# Fitting a nanobody to a cupin's strands

A surface that mixes acidic and greasy side chains poses an awkward chemical problem. Covering the greasy parts releases water favourably, but covering a carboxylate strips away water that it would rather keep. Our site, built largely from the β-strands of an (S)-ureidoglycine aminohydrolase cupin domain-containing protein, is such a surface, and the binder is a 121-residue nanobody.

Target sequence: MIEHNVYFEGKVQSLGFNSDRGEATVGVCEPGTYTVPTDTEEHLTFLSGRGRVKLPDQDWKTINVGDTIVAPAGVEVIWEVAPGADACYFCLFR

Starting nanobody: EVQLVESGGGLVQPGGSLRLSCAASGRLSKNFSFGWFRQAPGKGRELVASINTSTGYTYYPDSVEGRFTISRDNAKRMVYLQMNSLRAEDTAVYYCAALEAINRRSIKDYWGQGTQVTVSS

A model of the two together, with the target as the first chain:
Amino acid sequence: MIEHNVYFEGKVQSLGFNSDRGEATVGVCEPGTYTVPTDTEEHLTFLSGRGRVKLPDQDWKTINVGDTIVAPAGVEVIWEVAPGADACYFCLFR
Amino acid sequence: EVQLVESGGGLVQPGGSLRLSCAASGRLSKNFSFGWFRQAPGKGRELVASINTSTGYTYYPDSVEGRFTISRDNAKRMVYLQMNSLRAEDTAVYYCAALEAINRRSIKDYWGQGTQVTVSS
Repeated sequence: MIEHNVYFEGKVQSLGFNSDRGEATVGVCEPGTYTVPTDTEEHLTFLSGRGRVKLPDQDWKTINVGDTIVAPAGVEVIWEVAPGADACYFCLFR
Repeated sequence: EVQLVESGGGLVQPGGSLRLSCAASGRLSKNFSFGWFRQAPGKGRELVASINTSTGYTYYPDSVEGRFTISRDNAKRMVYLQMNSLRAEDTAVYYCAALEAINRRSIKDYWGQGTQVTVSS
């Protein structure tokens, strides 16, 4: 069943689904900075927009469209979407 | 369900300090984070501090780094925000938030009602 998720008072929204590569979400995120805990390892790919990510004990990494970022299980990830446009992402869960 | 209650807001002079508290009740999984967000009039909510409960790692945006400190007391289920060197632009409603990984593809966010901080009036 397709699942609609709404976070941060609607600034982040996603659709959860069973893809041919496993469980996934596709989402849209307004400009802002968000803290997101992970359950399992996540492989997140930016499809549109500008952003950067901060993993535990690491400096910010810029996310280019088409780049995939791997977030470990059981951590907190800081996501930033730059002003000027919403971002769109695809996330695979491992 | 999880409930969050903020306290400690008030009126303070520029350069002053204030400590916010957030009492958390209810059931949370082991994999969650606490955050403090603020919302100035006419603006969206902005993250100003977060702490991960598993790693203890903290995050602050540049606008408050060196001035704000988040901390927690697990035994009392309390989260604190120490705010030093306050400025007029820090005036906002401050919200405590908890973010819980429910399952692999969902999180749940919980919010308090907010507490007003006013710097110089």

All structures and binding effects here are computed, and none has been measured. Numbering runs sequentially along each chain, with no antibody scheme. A script picks the swaps, always in the binder, and each mutant is built on and compared with the best design so far, the incumbent.

## 1. What is the expected affinity change for N52F?

Prediction: an increase.

In CDR2, the binder's N52 touches only the target's E76. Phenylalanine keeps that contact and spreads across P37, G74 and V75. The broad ring probably covers enough nonpolar surface to outweigh losses elsewhere, including the hydrogen bond from binder N31 to the target's T38 backbone. This mutant becomes the incumbent.

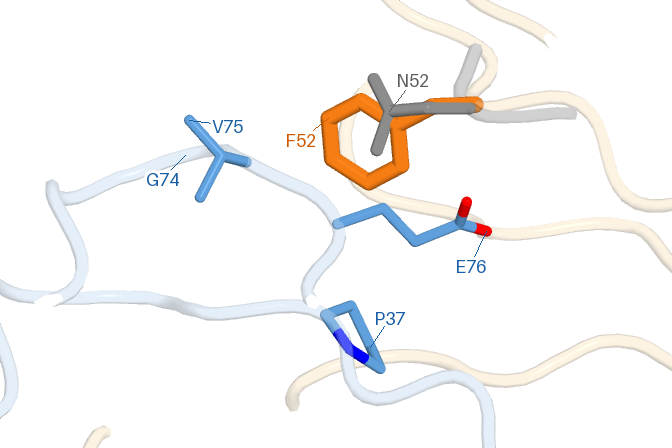
N52F beside target P37, G74, V75 and E76, with the old side chain gray, the new one orange and the target's residues blue. Here and below, any dashes link polar atoms that lie close in one sampled model; the description keeps to bonds found in a majority of the models.

## 2. Are N31K, N103G and R104P likely to reinforce the interaction?

Prediction: no, it is likely left as is.

In CDR3, proline gives up R104's salt bridge to the target's E23 and its hydrogen bonds, while still touching T40 and F93. In CDR1, lysine turns marginal position 31 into a salt bridge partner for the target's acidic D39. Position 103 stays peripheral. One ion pair may be paying for the other, and the incumbent stays.

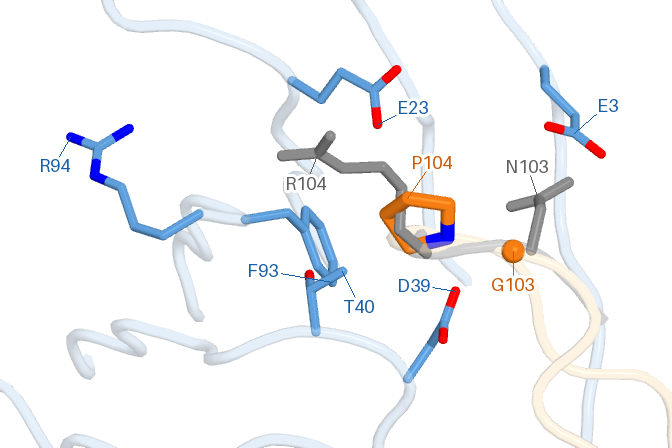
R104P and N103G with target E23, D39, T40 and F93.

## 3. Up, down or flat: how does N103G affect binding?

Prediction: flat.

Asparagine and glycine both merely graze the target's D39. Next door, binder R104 loses its hydrogen bonds to D39, F93 and R94 without apparent cost, suggesting that they contribute little. The swap is not kept.

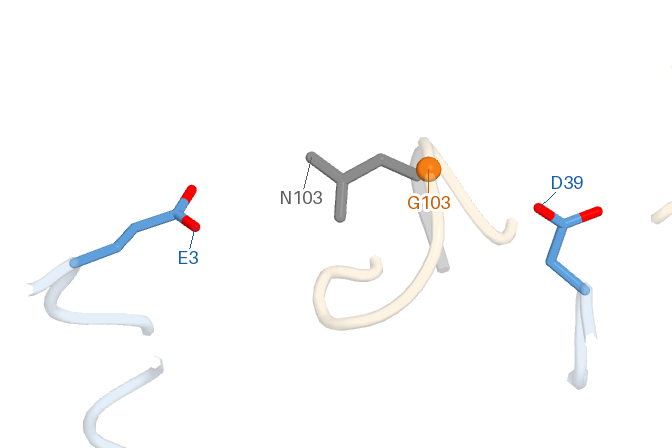
N103G near target E3 and D39.

## 4. Would S50N, F52M and R104A hurt the binder's grip?

Prediction: yes, they would weaken binding.

In CDR2, position 50 trades its hydrogen bond to the target's E76 for one to T35. Methionine reaches E76 and I78 but abandons the P37, G74 and V75 patch that F52 covers. Alanine cannot make R104's salt bridge to target E23. Any of these could contribute, and none is kept.

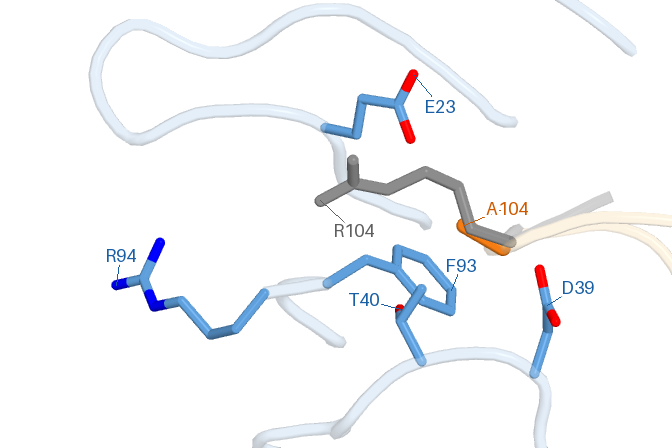
R104A with target E23, D39, T40, F93 and R94.

## 5. Is this binder improved by L99F, S106R and I107L?

Prediction: it appears not; binding is about the same.

All three sit in CDR3. F99 keeps leucine's contacts with the target's F8 and P37 and adds T35. L107 preserves isoleucine's contacts with Y7 and P37, including the backbone hydrogen bond to Y7. R106 only skims the target, much as serine does. Similar chemistry seems to do a similar job, so the incumbent stands.

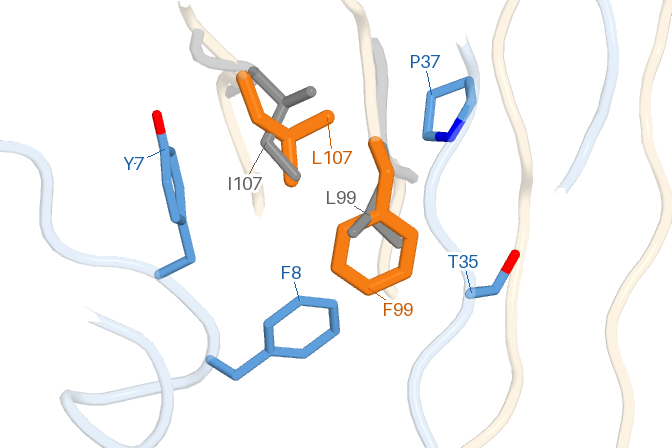
I107L and L99F with target Y7, F8, T35 and P37.

## 6. What's the verdict on Y57F, S106E and I107R?

Prediction: strongly unfavourable, with much weaker binding.

The mutant has no reliable modelled placement, so only the old contacts offer clues. Binder Y57, beside the target's P56 and D57, loses its hydroxyl. Arginine brings charge where I107 lies against target Y7 and P37, and E106 could be repelled by target E3. The charges are plausible culprits, and the mutant is dropped.

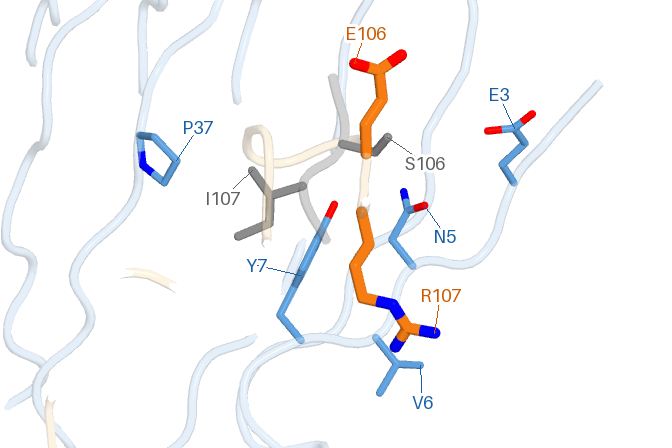
I107R and S106E with target E3, N5, Y7 and P37.

## 7. What affinity change is expected from S33T, F52Y and Y59R?

Prediction: a large decrease.

No convincing complex emerges. In the incumbent, CDR1's S33 hydrogen-bonds to the target's E76, F52 covers the patch around V75, and CDR2's Y59 rests against K54, W60 and I78. A buried hydroxyl at 52 or a positive charge near target K54 could be costly, but the effects cannot be separated. Nothing carries forward.

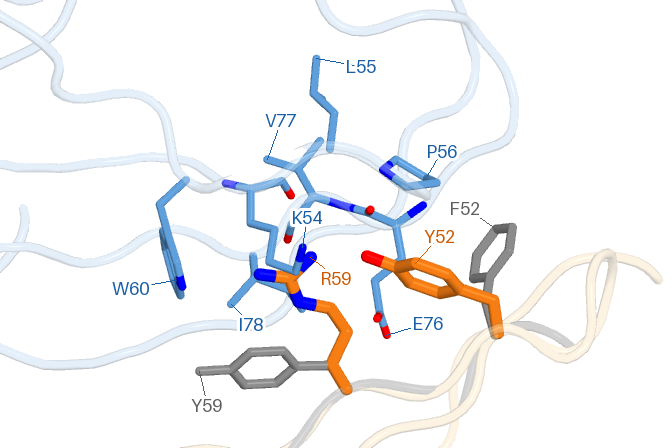
F52Y and Y59R, laid onto the earlier design's pose, with target K54, W60, E76 and I78.

## 8. Is the interaction likely to be strengthened by N31V, S50G and R104I?

Prediction: no, it is likely to be badly undermined.

Binder N31 is marginal, but glycine removes S50's hydroxyl from the target's E76, and isoleucine removes R104's charge from E23. Leaving both acids without these partners may be too costly, though the mutant's position is too uncertain to check. The incumbent stays.

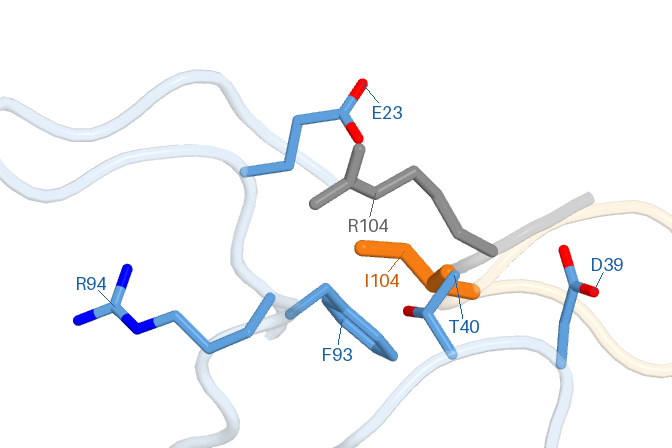
R104I, laid onto the earlier design's pose, with target E23, D39, T40 and F93.

## 9. Does L99I send binding up, down or leave it flat?

Prediction: flat.

Isoleucine retains the target's F8 and P37 and also touches T35. Nearby, binder I107 gains contact with target F8 while framework residue F37 loses it. This looks like an even reshuffling of hydrophobic contacts, and the swap is not adopted here.

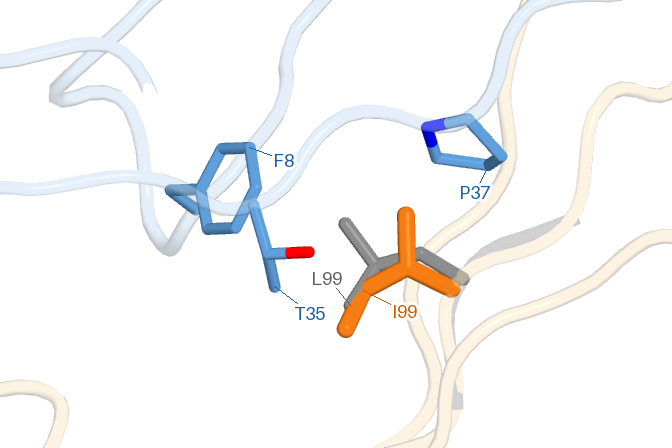
L99I with target F8, T35 and P37.

## 10. Would S33T, L99I and S106K loosen the binder's grip?

Prediction: no, they would improve it.

Binder position 33 leaves the target's E76 to lean on T35, while I99 holds F8 and P37. Where S106 hardly reaches the target, lysine forms a salt bridge with E3, although binder R105 loses its own bridge to that acid.

Since L99I alone is predicted to be neutral, the gain probably involves the other swaps or the combination. All three enter the new incumbent.

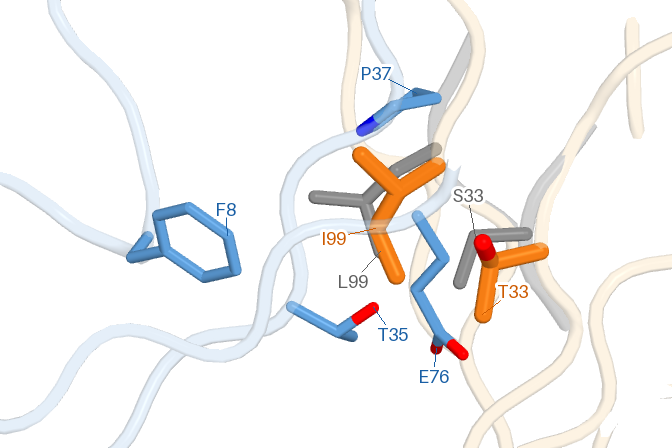
L99I and S33T with target F8, T35, P37 and E76.

## 11. Do N31K, T53S and R104P improve this binder?

Prediction: it appears not; little changes.

Binder N31 now has no lasting contact, and lysine gives it both a salt bridge and a hydrogen bond to the target's D39. Proline again surrenders the bridge to E23 but keeps T40 and F93. CDR2's position 53 stays off the target either way. The trade looks even, and the incumbent remains.

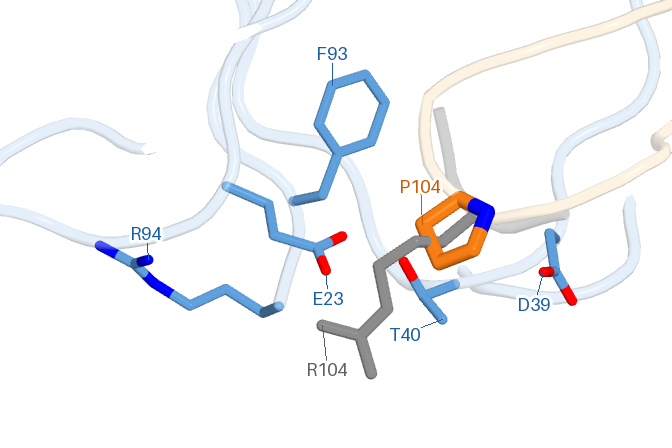
R104P with target E23, D39, T40 and F93.

## 12. What's the verdict on Y59V?

Prediction: unfavourable, with weaker binding.

The binder's tyrosine spans the target's K54, W60 and I78. Valine still meets K54 and I78 but falls short of W60. Because this swap comes alone, it is good evidence that the ring's reach matters, probably through that tryptophan. Y59 stays.

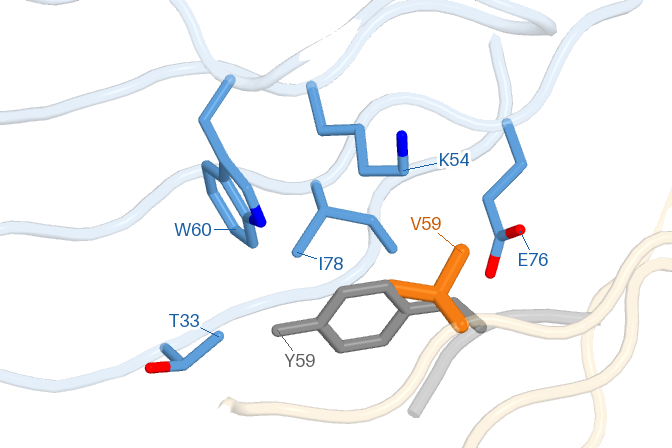
Y59V with target K54, W60 and I78.

## 13. How is affinity expected to change with Y57E, Y59R and R104N?

Prediction: a large decrease.

Binder Y57 lies against the target's P56, whereas glutamate puts a negative charge near the target's D57. R59 hydrogen-bonds to the K54 and E76 backbones but loses W60. N104 replaces the E23 salt bridge with hydrogen bonds to E23 and T40. The new bonds apparently cannot offset repulsion and lost aromatic contact, so the mutant is discarded.

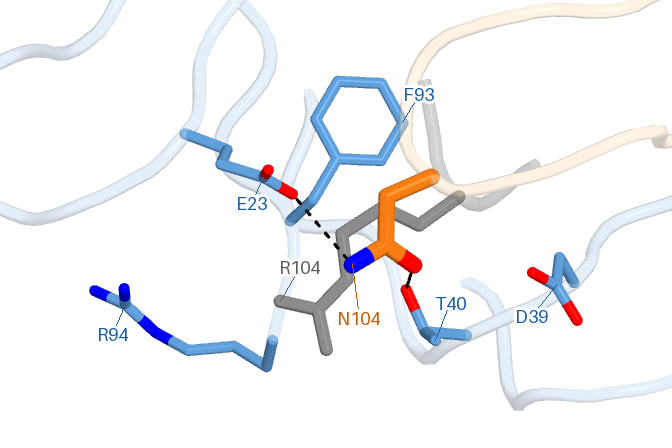
R104N with target E23, D39, T40 and F93.

## 14. Are T33I, S50R and N103T likely to reinforce the interaction?

Prediction: no, it is likely to be severely undermined.

The binder finds no dependable position. Its T33 normally touches the target's T35, its S50 bonds to E76, and its N103 only brushes D39. Arginine might seem a natural partner for E76, but it may be too bulky for a space that serine fills. The incumbent is retained.

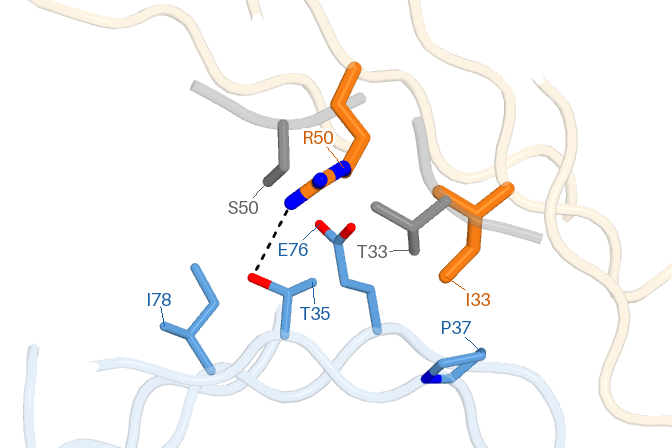
S50R and T33I with target T35, P37, E76 and I78.

## 15. Up, down or flat for T33Y, S50N and I99Y?

Prediction: sharply down.

Tyrosines replace binder T33 and I99, which sit against the target's T35 and its F8 and P37, while S50's bond to E76 is put at risk. Position 99 has accepted phenylalanine before, so combined crowding or an unpaired hydroxyl seems likelier than ring size there alone. With no trustworthy complex, that remains a guess. None is kept.

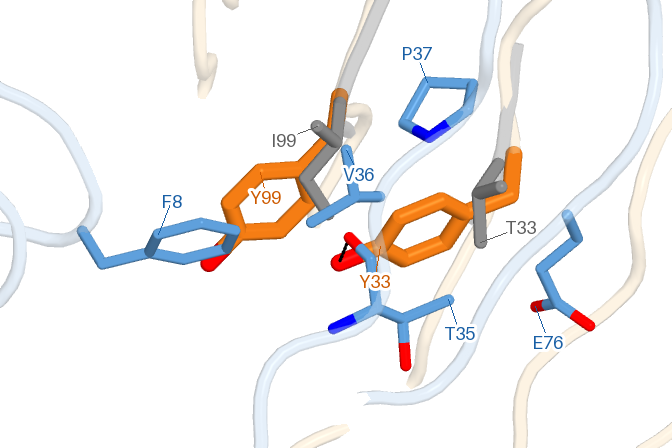
T33Y and I99Y with target F8, T35, P37 and E76.

## 16. Would N31K, N103G and R104P hurt the current incumbent's grip?

Prediction: no, binding should hold steady.

Previously idle position 31 pairs with the target's D39, G103 stays marginal, and P104 retains only T40 among arginine's contacts. Each time proline is tolerated here, K31 accompanies it, so we cannot conclude that R104 is dispensable alone. The incumbent holds.

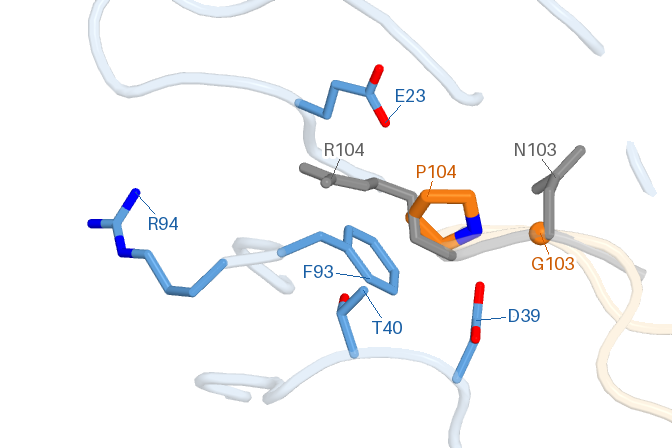
R104P and N103G with target E23, D39, T40 and F93.

## 17. Is this binder improved by F52Q, K106G and D109G?

Prediction: it appears not; binding worsens greatly.

The swaps remove F52's ring from the target's G74, V75 and E76, K106's charge from E3, and D109's hydrogen bond to the F8 backbone. Two glycines may also make CDR3 floppier. No credible arrangement emerges to apportion the blame, and the mutant is dropped.

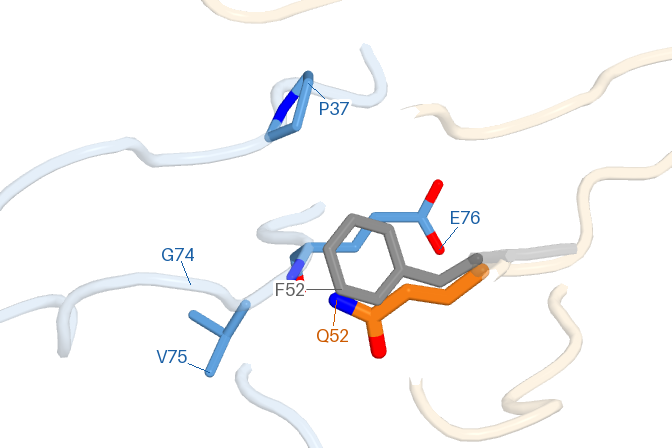
F52Q with target P37, G74, V75 and E76.

## 18. What's the verdict on S50N, F52L and N103Q?

Prediction: very unfavourable, with far weaker binding.

Binder N50 again bonds to the target's T35 instead of E76. Leucine touches E76 but leaves G74 and V75, and position 103 still just grazes D39. The CDR2 pair is the likelier cause, echoing mutant 4, though neither swap is isolated. The incumbent stays.

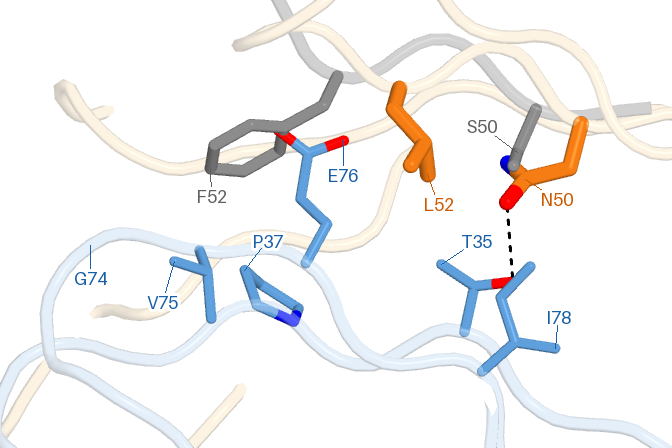
F52L and S50N with target T35, G74, V75 and E76.

## What this target wants

The best design is mutant 10, carrying S33T, N52F, L99I and S106K. It is predicted to bind far better than the start, with moderate confidence in the modelled interface.

Final nanobody: EVQLVESGGGLVQPGGSLRLSCAASGRLSKNFTFGWFRQAPGKGRELVASIFTSTGYTYYPDSVEGRFTISRDNAKRMVYLQMNSLRAEDTAVYYCAAIEAINRRKIKDYWGQGTQVTVSS

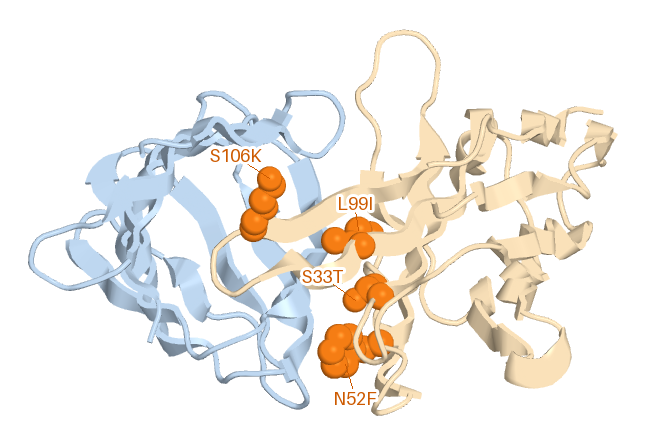
The whole final complex, with the target pale blue, the binder pale orange and side chains that differ from the start as orange spheres.

The predictions most clearly favour aromatic rings in CDR2: F52 over the target's G74, V75 and E76, and Y59 reaching W60. They also favour keeping small, polar S50 beside target E76, although it is never changed alone. Binder T33 against target T35 belongs to the best combination.

In CDR3, they favour hydrophobic side chains at 99 and 107, around the target's Y7, F8 and P37, with some latitude in shape. The best model pairs binder K106 with target E3 and R104 with E23, though P104 with K31 appears comparable. Binder R105 and D109 bond to the target's backbone, while framework R45 pairs with E9 and W111 meets F8; their individual worth is untested. Position 103 appears to contribute little.

The predictions argue against shrinking the rings at 52 and 59. More tentatively, since these swaps come in groups, they disfavour bulk around 33 and 50, charge at 107, and acids at 57 or 106 facing the target's own acids.